Engineer: The target is a bacterial acyl dehydratase: MPPPVTRAMLALYAGASGDHNPIHIDSDAAVAAGLEDVIAHGMLSMAFLGRMLTARVPVEDLVSFRVTFRAPTPVHARPRCTARVVSVDPPADGSDGPRTARLDLTVRLEDGPVTVRGEAVVRLRDTGAVPAPPH

The starting nanobody, numbered sequentially, is: QVQLVQSGGGLVQAGGSLRLSCAASVRISSNVRMGWYRQAPGKQRELVADIVGEIFELYADSGKGRFTISRDNAKNTVYLQMNRLKPEDTAVYYCHALDVSGGKINAWGQGTQVTVSS

Predicted structure:
Amino acid sequence: MPPPVTRAMLALYAGASGDHNPIHIDSDAAVAAGLEDVIAHGMLSMAFLGRMLTARVPVEDLVSFRVTFRAPTPVHARPRCTARVVSVDPPADGSDGPRTARLDLTVRLEDGPVTVRGEAVVRLRDTGAVPAPPH
Amino acid sequence: QVQLVQSGGGLVQAGGSLRLSCAASVRISSNVRMGWYRQAPGKQRELVADIVGEIFELYADSGKGRFTISRDNAKNTVYLQMNRLKPEDTAVYYCHALDVSGGKINAWGQGTQVTVSS
Repeated sequence: MPPPVTRAMLALYAGASGDHNPIHIDSDAAVAAGLEDVIAHGMLSMAFLGRMLTARVPVEDLVSFRVTFRAPTPVHARPRCTARVVSVDPPADGSDGPRTARLDLTVRLEDGPVTVRGEAVVRLRDTGAVPAPPH
Repeated sequence: QVQLVQSGGGLVQAGGSLRLSCAASVRISSNVRMGWYRQAPGKQRELVADIVGEIFELYADSGKGRFTISRDNAKNTVYLQMNRLKPEDTAVYYCHALDVSGGKINAWGQGTQVTVSS
């Protein structure tokens, strides 16, 4: 079961980011603004996708990373992150450098909507350090 | 030494389904990337899908929409549900575990044959 977005997480992120908009911290302010409760910062949702990507490639091989926010992430929601390889391309400059992969990214709430869509381009390293499958 | 034991696979008609399982011999951290590669005769090995923790899923293009990866950390097991199988899915499927934080785990399962007849 993925962990939920908690009030403590939102408070810690507000402090760390410097974004103190009350709709992320204060339930009364969120309700006064027409929400059911506090919501996550958009950048916190982008950070989930960033962690998914850097779990697979070094940050220096993340050529581009961009997102579009589609829906708010309420407190206690349980986000799930998915990447899909759309294409694998040779280097744009025609060199013998590493190929790149274009990735479509989503964050979807468990039993809920897609909250973030994105795309990334990553360099694929073929260093020979990854062992081949056994025979 | 971590050992990965695969099960599932076999012969199935096109349009059918199979579920592959891969169980680790010891408890594996949720930060270990587990996933599935496949290799058809005369082809290079290719990634099918992987997962980090229980929520960070990645799918290669060829199986998207038909395959679902999942992980049960309590059982140290990763699953690949393959639906609407096609003859081009015929390959040996290998489970892989890799510690993404620089730990000692980099292990492969023994392989399981999946054959999809037309």

Analyst: All structures and effects on binding here come from prediction, not laboratory measurement.

Engineer: Take Ile55Lys+Phe56Trp+Asn106Tyr. In CDR2, Ile55 touches target Pro2 and pairs backbones with Cys81, while Phe56 sits against target Arg51, Met52 and Cys81. CDR3's Asn106 has no steady contact. Is the predicted binder stronger or weaker?

Analyst: Far weaker, with no reliable placement on the target. Added charge or bulk may suit this largely nonpolar patch poorly, but the substitutions can't be separated.

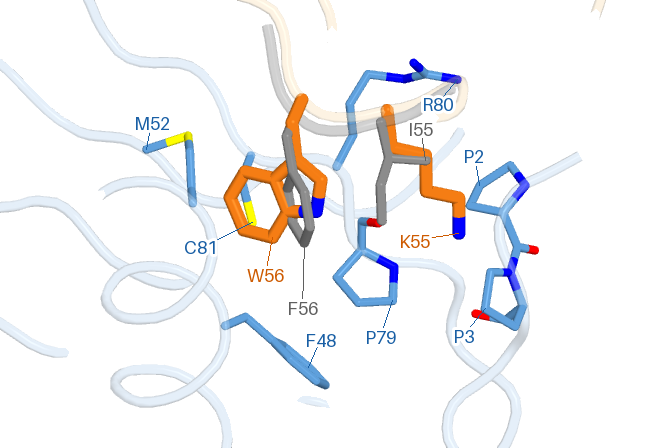
Phe56Trp and Ile55Lys overlaid on the earlier pose near target Phe48, Met52 and Cys81, with old side chains gray, new ones orange and target residues blue. Each close-up shows one of several predicted models, with close polar atoms joined by dashes; a bond that most other predictions lack is treated as absent in the text.

Engineer: How does Ile55Met alone, at that contact with target Pro2, change predicted binding?

Analyst: It boosts it, making this the incumbent. Methionine keeps the backbone pairing and reaches target Phe48, Pro79 and Cys81. Its flexible, unbranched chain probably fits that hydrophobic recess better.

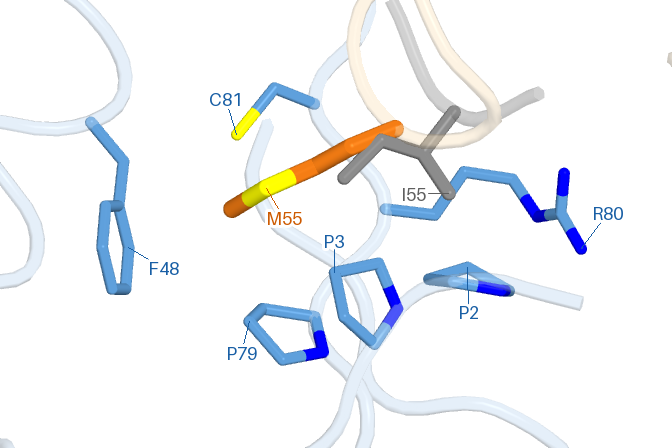
Ile55Met with target Phe48, Pro79 and Cys81.

Engineer: Next is Glu57Leu+Leu58Ile+Tyr59Ile. Glu57 forms a salt bridge with target Arg80, Leu58 touches target Arg56 and Ala83, and Tyr59 lies against target Thr82 and Arg84. Stronger or weaker candidate?

Analyst: Much weaker, it seems: no convincing complex emerges. Losing the salt bridge could contribute, as could reshaping a stretch that pairs with the target's strand.

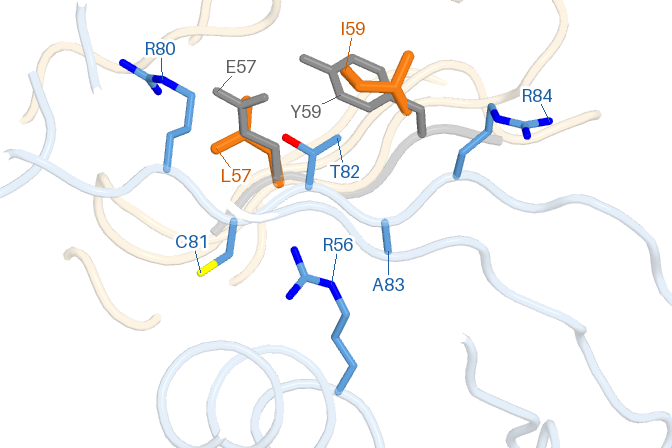
Glu57Leu and Tyr59Ile with target Arg80, Thr82 and Arg84.

Engineer: Met55Phe+Phe56Leu+Tyr59His alters the residues against target Phe48, Met52 and Arg84. Would it bind less well than the incumbent?

Analyst: Yes, far less well in the prediction. Backbone pairing survives, but Phe55 shifts to target Pro2, Pro3 and Arg80, neither it nor Leu56 reaches Phe48, and His59 misses Arg84. That lost packing may be the cost.

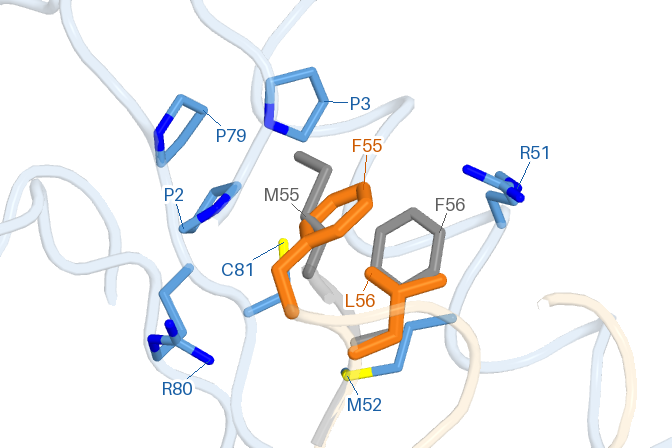
Met55Phe and Phe56Leu with target Pro2, Pro3, Met52 and Cys81.

Engineer: Glu54 touches target Met1, Met55 occupies the recess, and Leu58 meets target Arg56 and Ala83. Does Glu54Gly+Met55Phe+Leu58Ala hold on as well?

Analyst: No, its predicted hold is far poorer, with no dependable pose. Trimming two side chains while stiffening another plausibly spoils the fit, though none can be singled out.

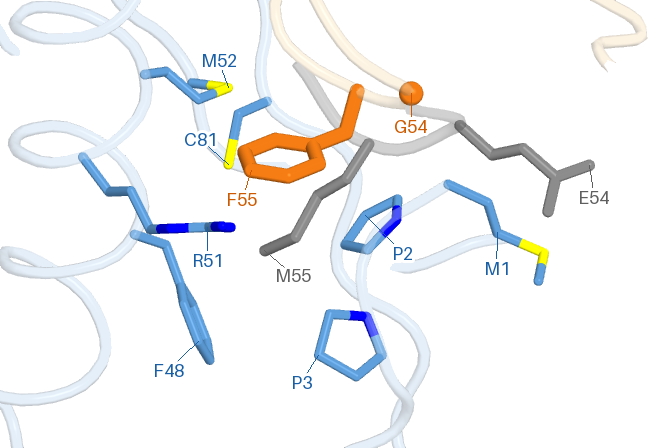
Met55Phe and Glu54Gly with target Met1, Phe48 and Cys81.

Engineer: Ser101, in CDR3, has no steady target contact. If we make Ser101Leu, do we lose affinity?

Analyst: Yes, predicted affinity falls sharply, and the nanobody has no trustworthy placement. The contacts don't explain why.

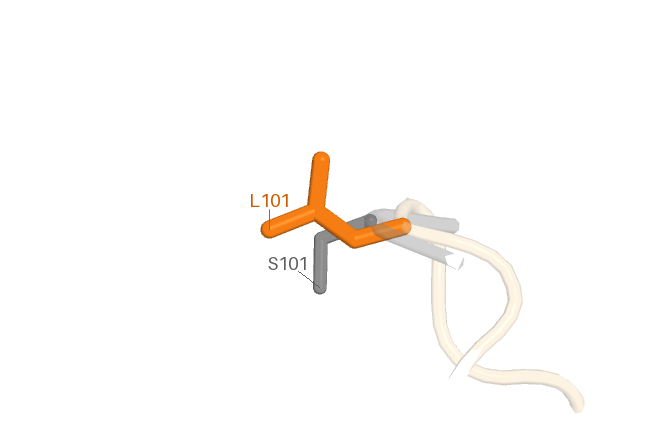
Ser101Leu overlaid on the earlier pose, with no target residue close enough to draw.

Engineer: Consider Val52Ile+Leu58Phe+Leu98Ile. Val52 grazes target Arg56, Leu58 rests on target Arg56 and Ala83, and CDR3's Leu98 has no stable partner. Which describes it, stronger or weaker?

Analyst: A stronger predicted binder, and the new incumbent with all three substitutions. Phe58 keeps leucine's contacts and adds target Val85 and Leu103, whereas Ile52 only brushes target Ala55 and Ile98 makes no lasting contact. The ring's wider hydrophobic reach is a plausible cause, but it isn't isolated.

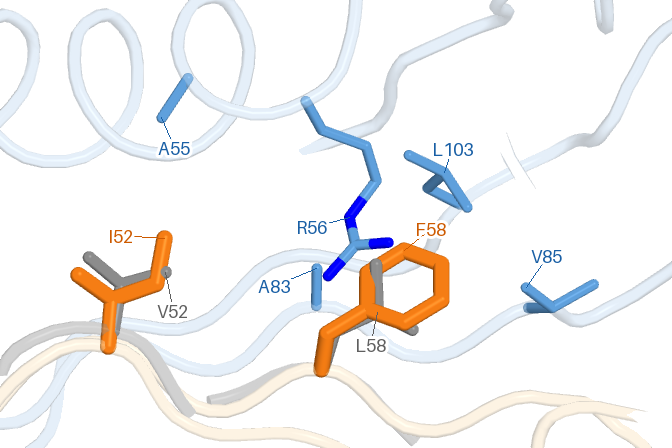
Leu58Phe and Val52Ile with target Ala55, Arg56, Val85 and Leu103.

Engineer: Tyr59 lies against target Thr82 and Arg84 and pairs backbones with Ala83 and Val85. What does Tyr59Leu do?

Analyst: It erodes predicted binding. Leucine retains the pairing and Arg84 but loses Thr82. A broad ring probably covers this strand better.

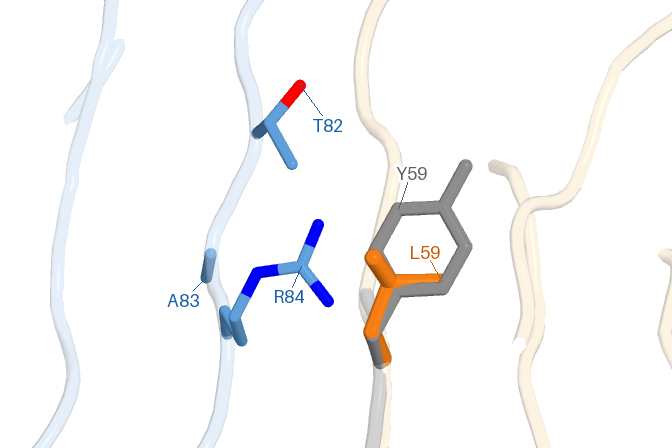
Tyr59Leu with target Thr82, Ala83 and Arg84.

Engineer: Met55 now nestles against target Pro3, Phe48 and Pro79. Is the reversion Met55Ile a stronger or weaker candidate?

Analyst: Far weaker, by the prediction. Isoleucine touches target Pro3 and Cys81 and keeps the backbone pairing, but misses Phe48 and Pro79. That again suggests reach matters here.

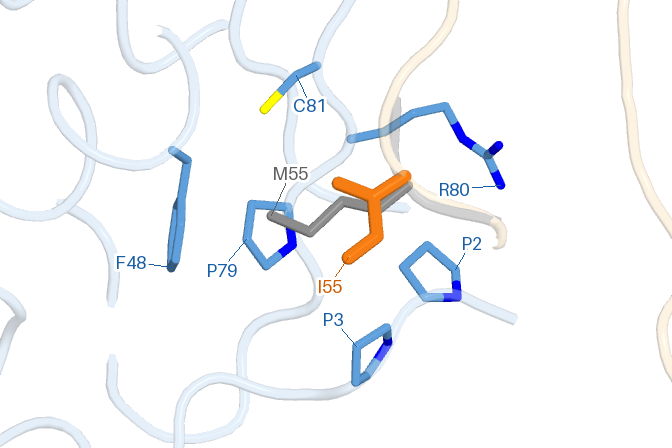
Met55Ile with target Pro3, Phe48, Pro79 and Cys81.

Engineer: Asp50 forms a salt bridge with target Arg56, while Met55 and Phe56 both meet target Phe48. Would Asp50Ser+Met55Gly+Phe56Leu bind less well?

Analyst: Yes, it is expected to bind far less well, and it finds no credible pose. Removing a charge pair and much hydrophobic surface together likely leaves too little grip.

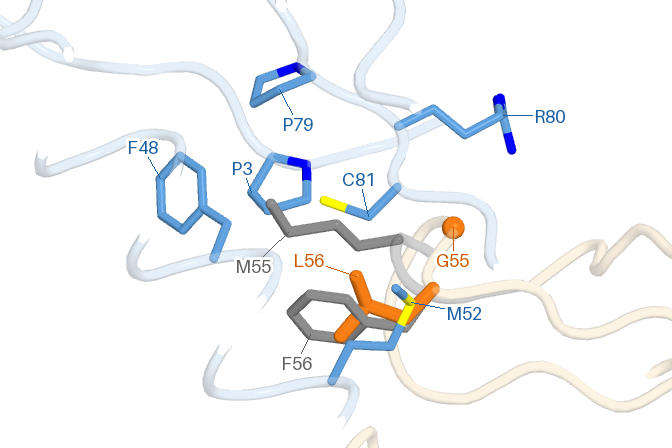
Phe56Leu and Met55Gly overlaid on the earlier pose near target Phe48, Met52 and Pro79.

Engineer: Phe58 spans target Arg56, Ala83, Val85 and Leu103. Does Phe58Ala hold on as well as before?

Analyst: No, its modelled hold is weaker. Alanine only skims Arg56 and Ala83 and loses the rest. This supports a large side chain here, without directly comparing phenylalanine with leucine.

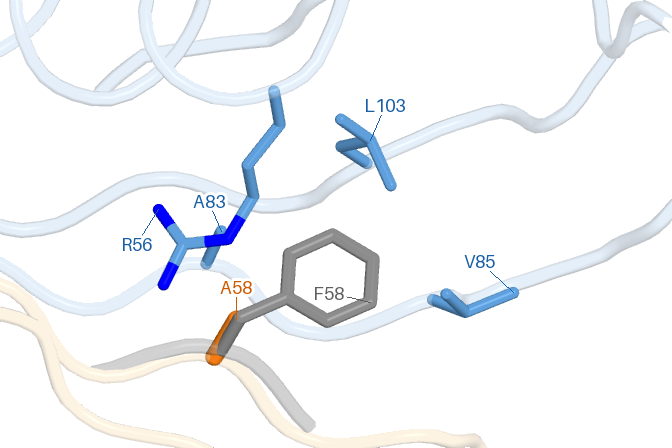
Phe58Ala with target Arg56, Ala83, Val85 and Leu103.

Engineer: CDR1's Arg33 sits near the like-charged target Arg56, Met55 occupies the recess, and Tyr59 covers target Thr82 and Arg84. Does Arg33Asp+Met55Tyr+Tyr59Gln cost affinity?

Analyst: Yes, predicted affinity drops steeply, with no reliable complex. Aspartate could relieve repulsion, but any benefit may be swamped by disturbed packing at the other positions.

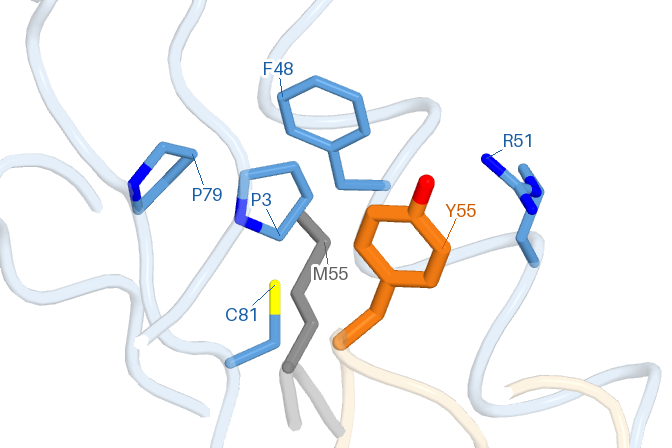
Met55Tyr overlaid on the earlier pose near target Pro3, Phe48 and Pro79.

Engineer: Phe56 presses against target Phe48, Met52 and Cys81. Is Phe56Val stronger or weaker than the incumbent?

Analyst: A far weaker predicted binder, lacking a settled pose. Valine is hydrophobic too, but probably too short to stand in for the ring.

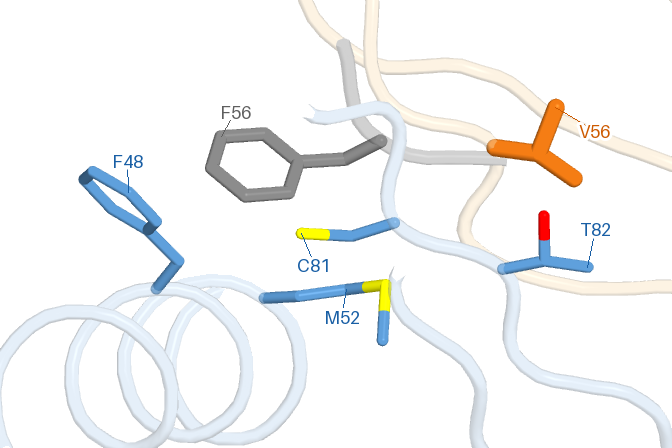
Phe56Val overlaid on the earlier pose near target Phe48, Met52 and Cys81.

Engineer: Phe56Leu+Glu57Ile+Phe58Val replaces the ring against target Met52, the salt bridge to target Arg80 and the ring against target Leu103. How does binding change?

Analyst: Predicted binding erodes badly, and no convincing placement remains. Smaller hydrophobic groups and the missing charge could each contribute.

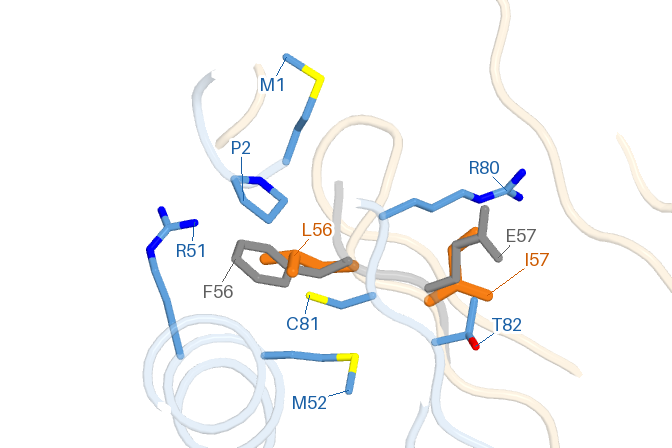
Glu57Ile and Phe56Leu with target Met52, Arg80 and Thr82.

Engineer: And Met55Tyr alone, where methionine meets target Pro3, Phe48 and Pro79? Stronger or weaker?

Analyst: Weaker, the prediction suggests. Tyrosine keeps the backbone pairing but lies against target Met1 and Pro2 instead, and Glu54 loses its hydrogen bond to Met1. The rigid ring apparently fits the recess poorly.

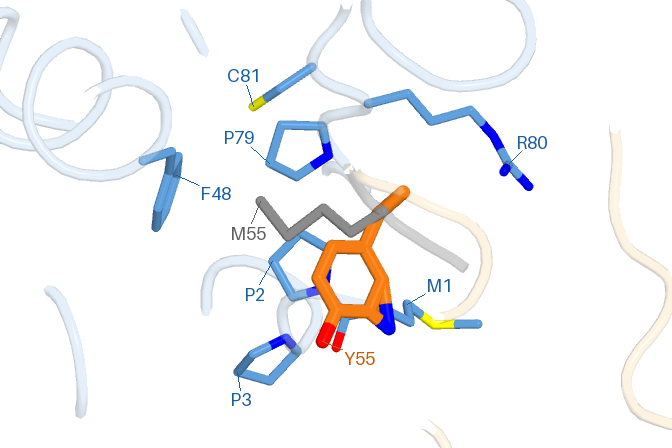
Met55Tyr with target Met1, Pro2, Phe48 and Pro79.

Engineer: Which design comes out best?

Analyst: The one carrying Val52Ile+Ile55Met+Leu58Phe+Leu98Ile, predicted to bind far better than the start, with a confidently modelled interface: QVQLVQSGGGLVQAGGSLRLSCAASVRISSNVRMGWYRQAPGKQRELVADIIGEMFEFYADSGKGRFTISRDNAKNTVYLQMNRLKPEDTAVYYCHAIDVSGGKINAWGQGTQVTVSS

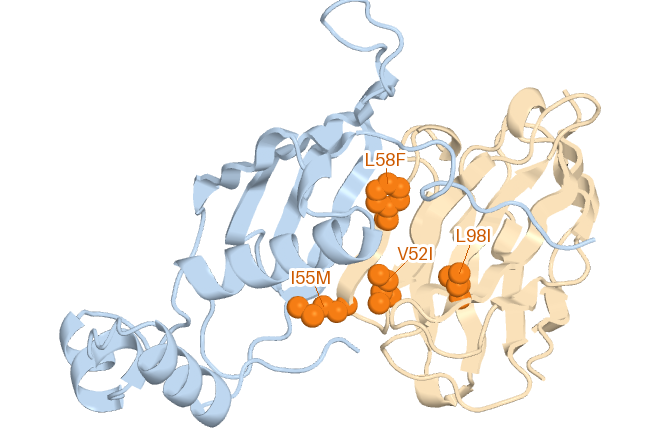
The final complex, target pale blue and binder pale orange, with side chains differing from the start as orange spheres.

Engineer: What does this target want from a binder?

Analyst: The predictions favor a CDR2 that pairs backbones with target Cys81, Ala83 and Val85 and adds well-fitted side chains. Binder position 55 prefers flexible methionine, reaching target Phe48 and Pro79. Position 56 suits phenylalanine against target Phe48 and Met52, position 58 a large hydrophobic group toward target Val85 and Leu103, and position 59 tyrosine over target Thr82 and Arg84.

Asp50 and Glu57 supply negative charges for target Arg56 and Arg80, though neither was changed alone. Framework Tyr37, Arg45 and Trp108, with CDR3's His96, hold the target's proline-rich tail.

The predictions argue against isoleucine or aromatic rings at 55, shrinking the rings at 56, 58 or 59, and leucine at 101, even though the serine there has no steady contact.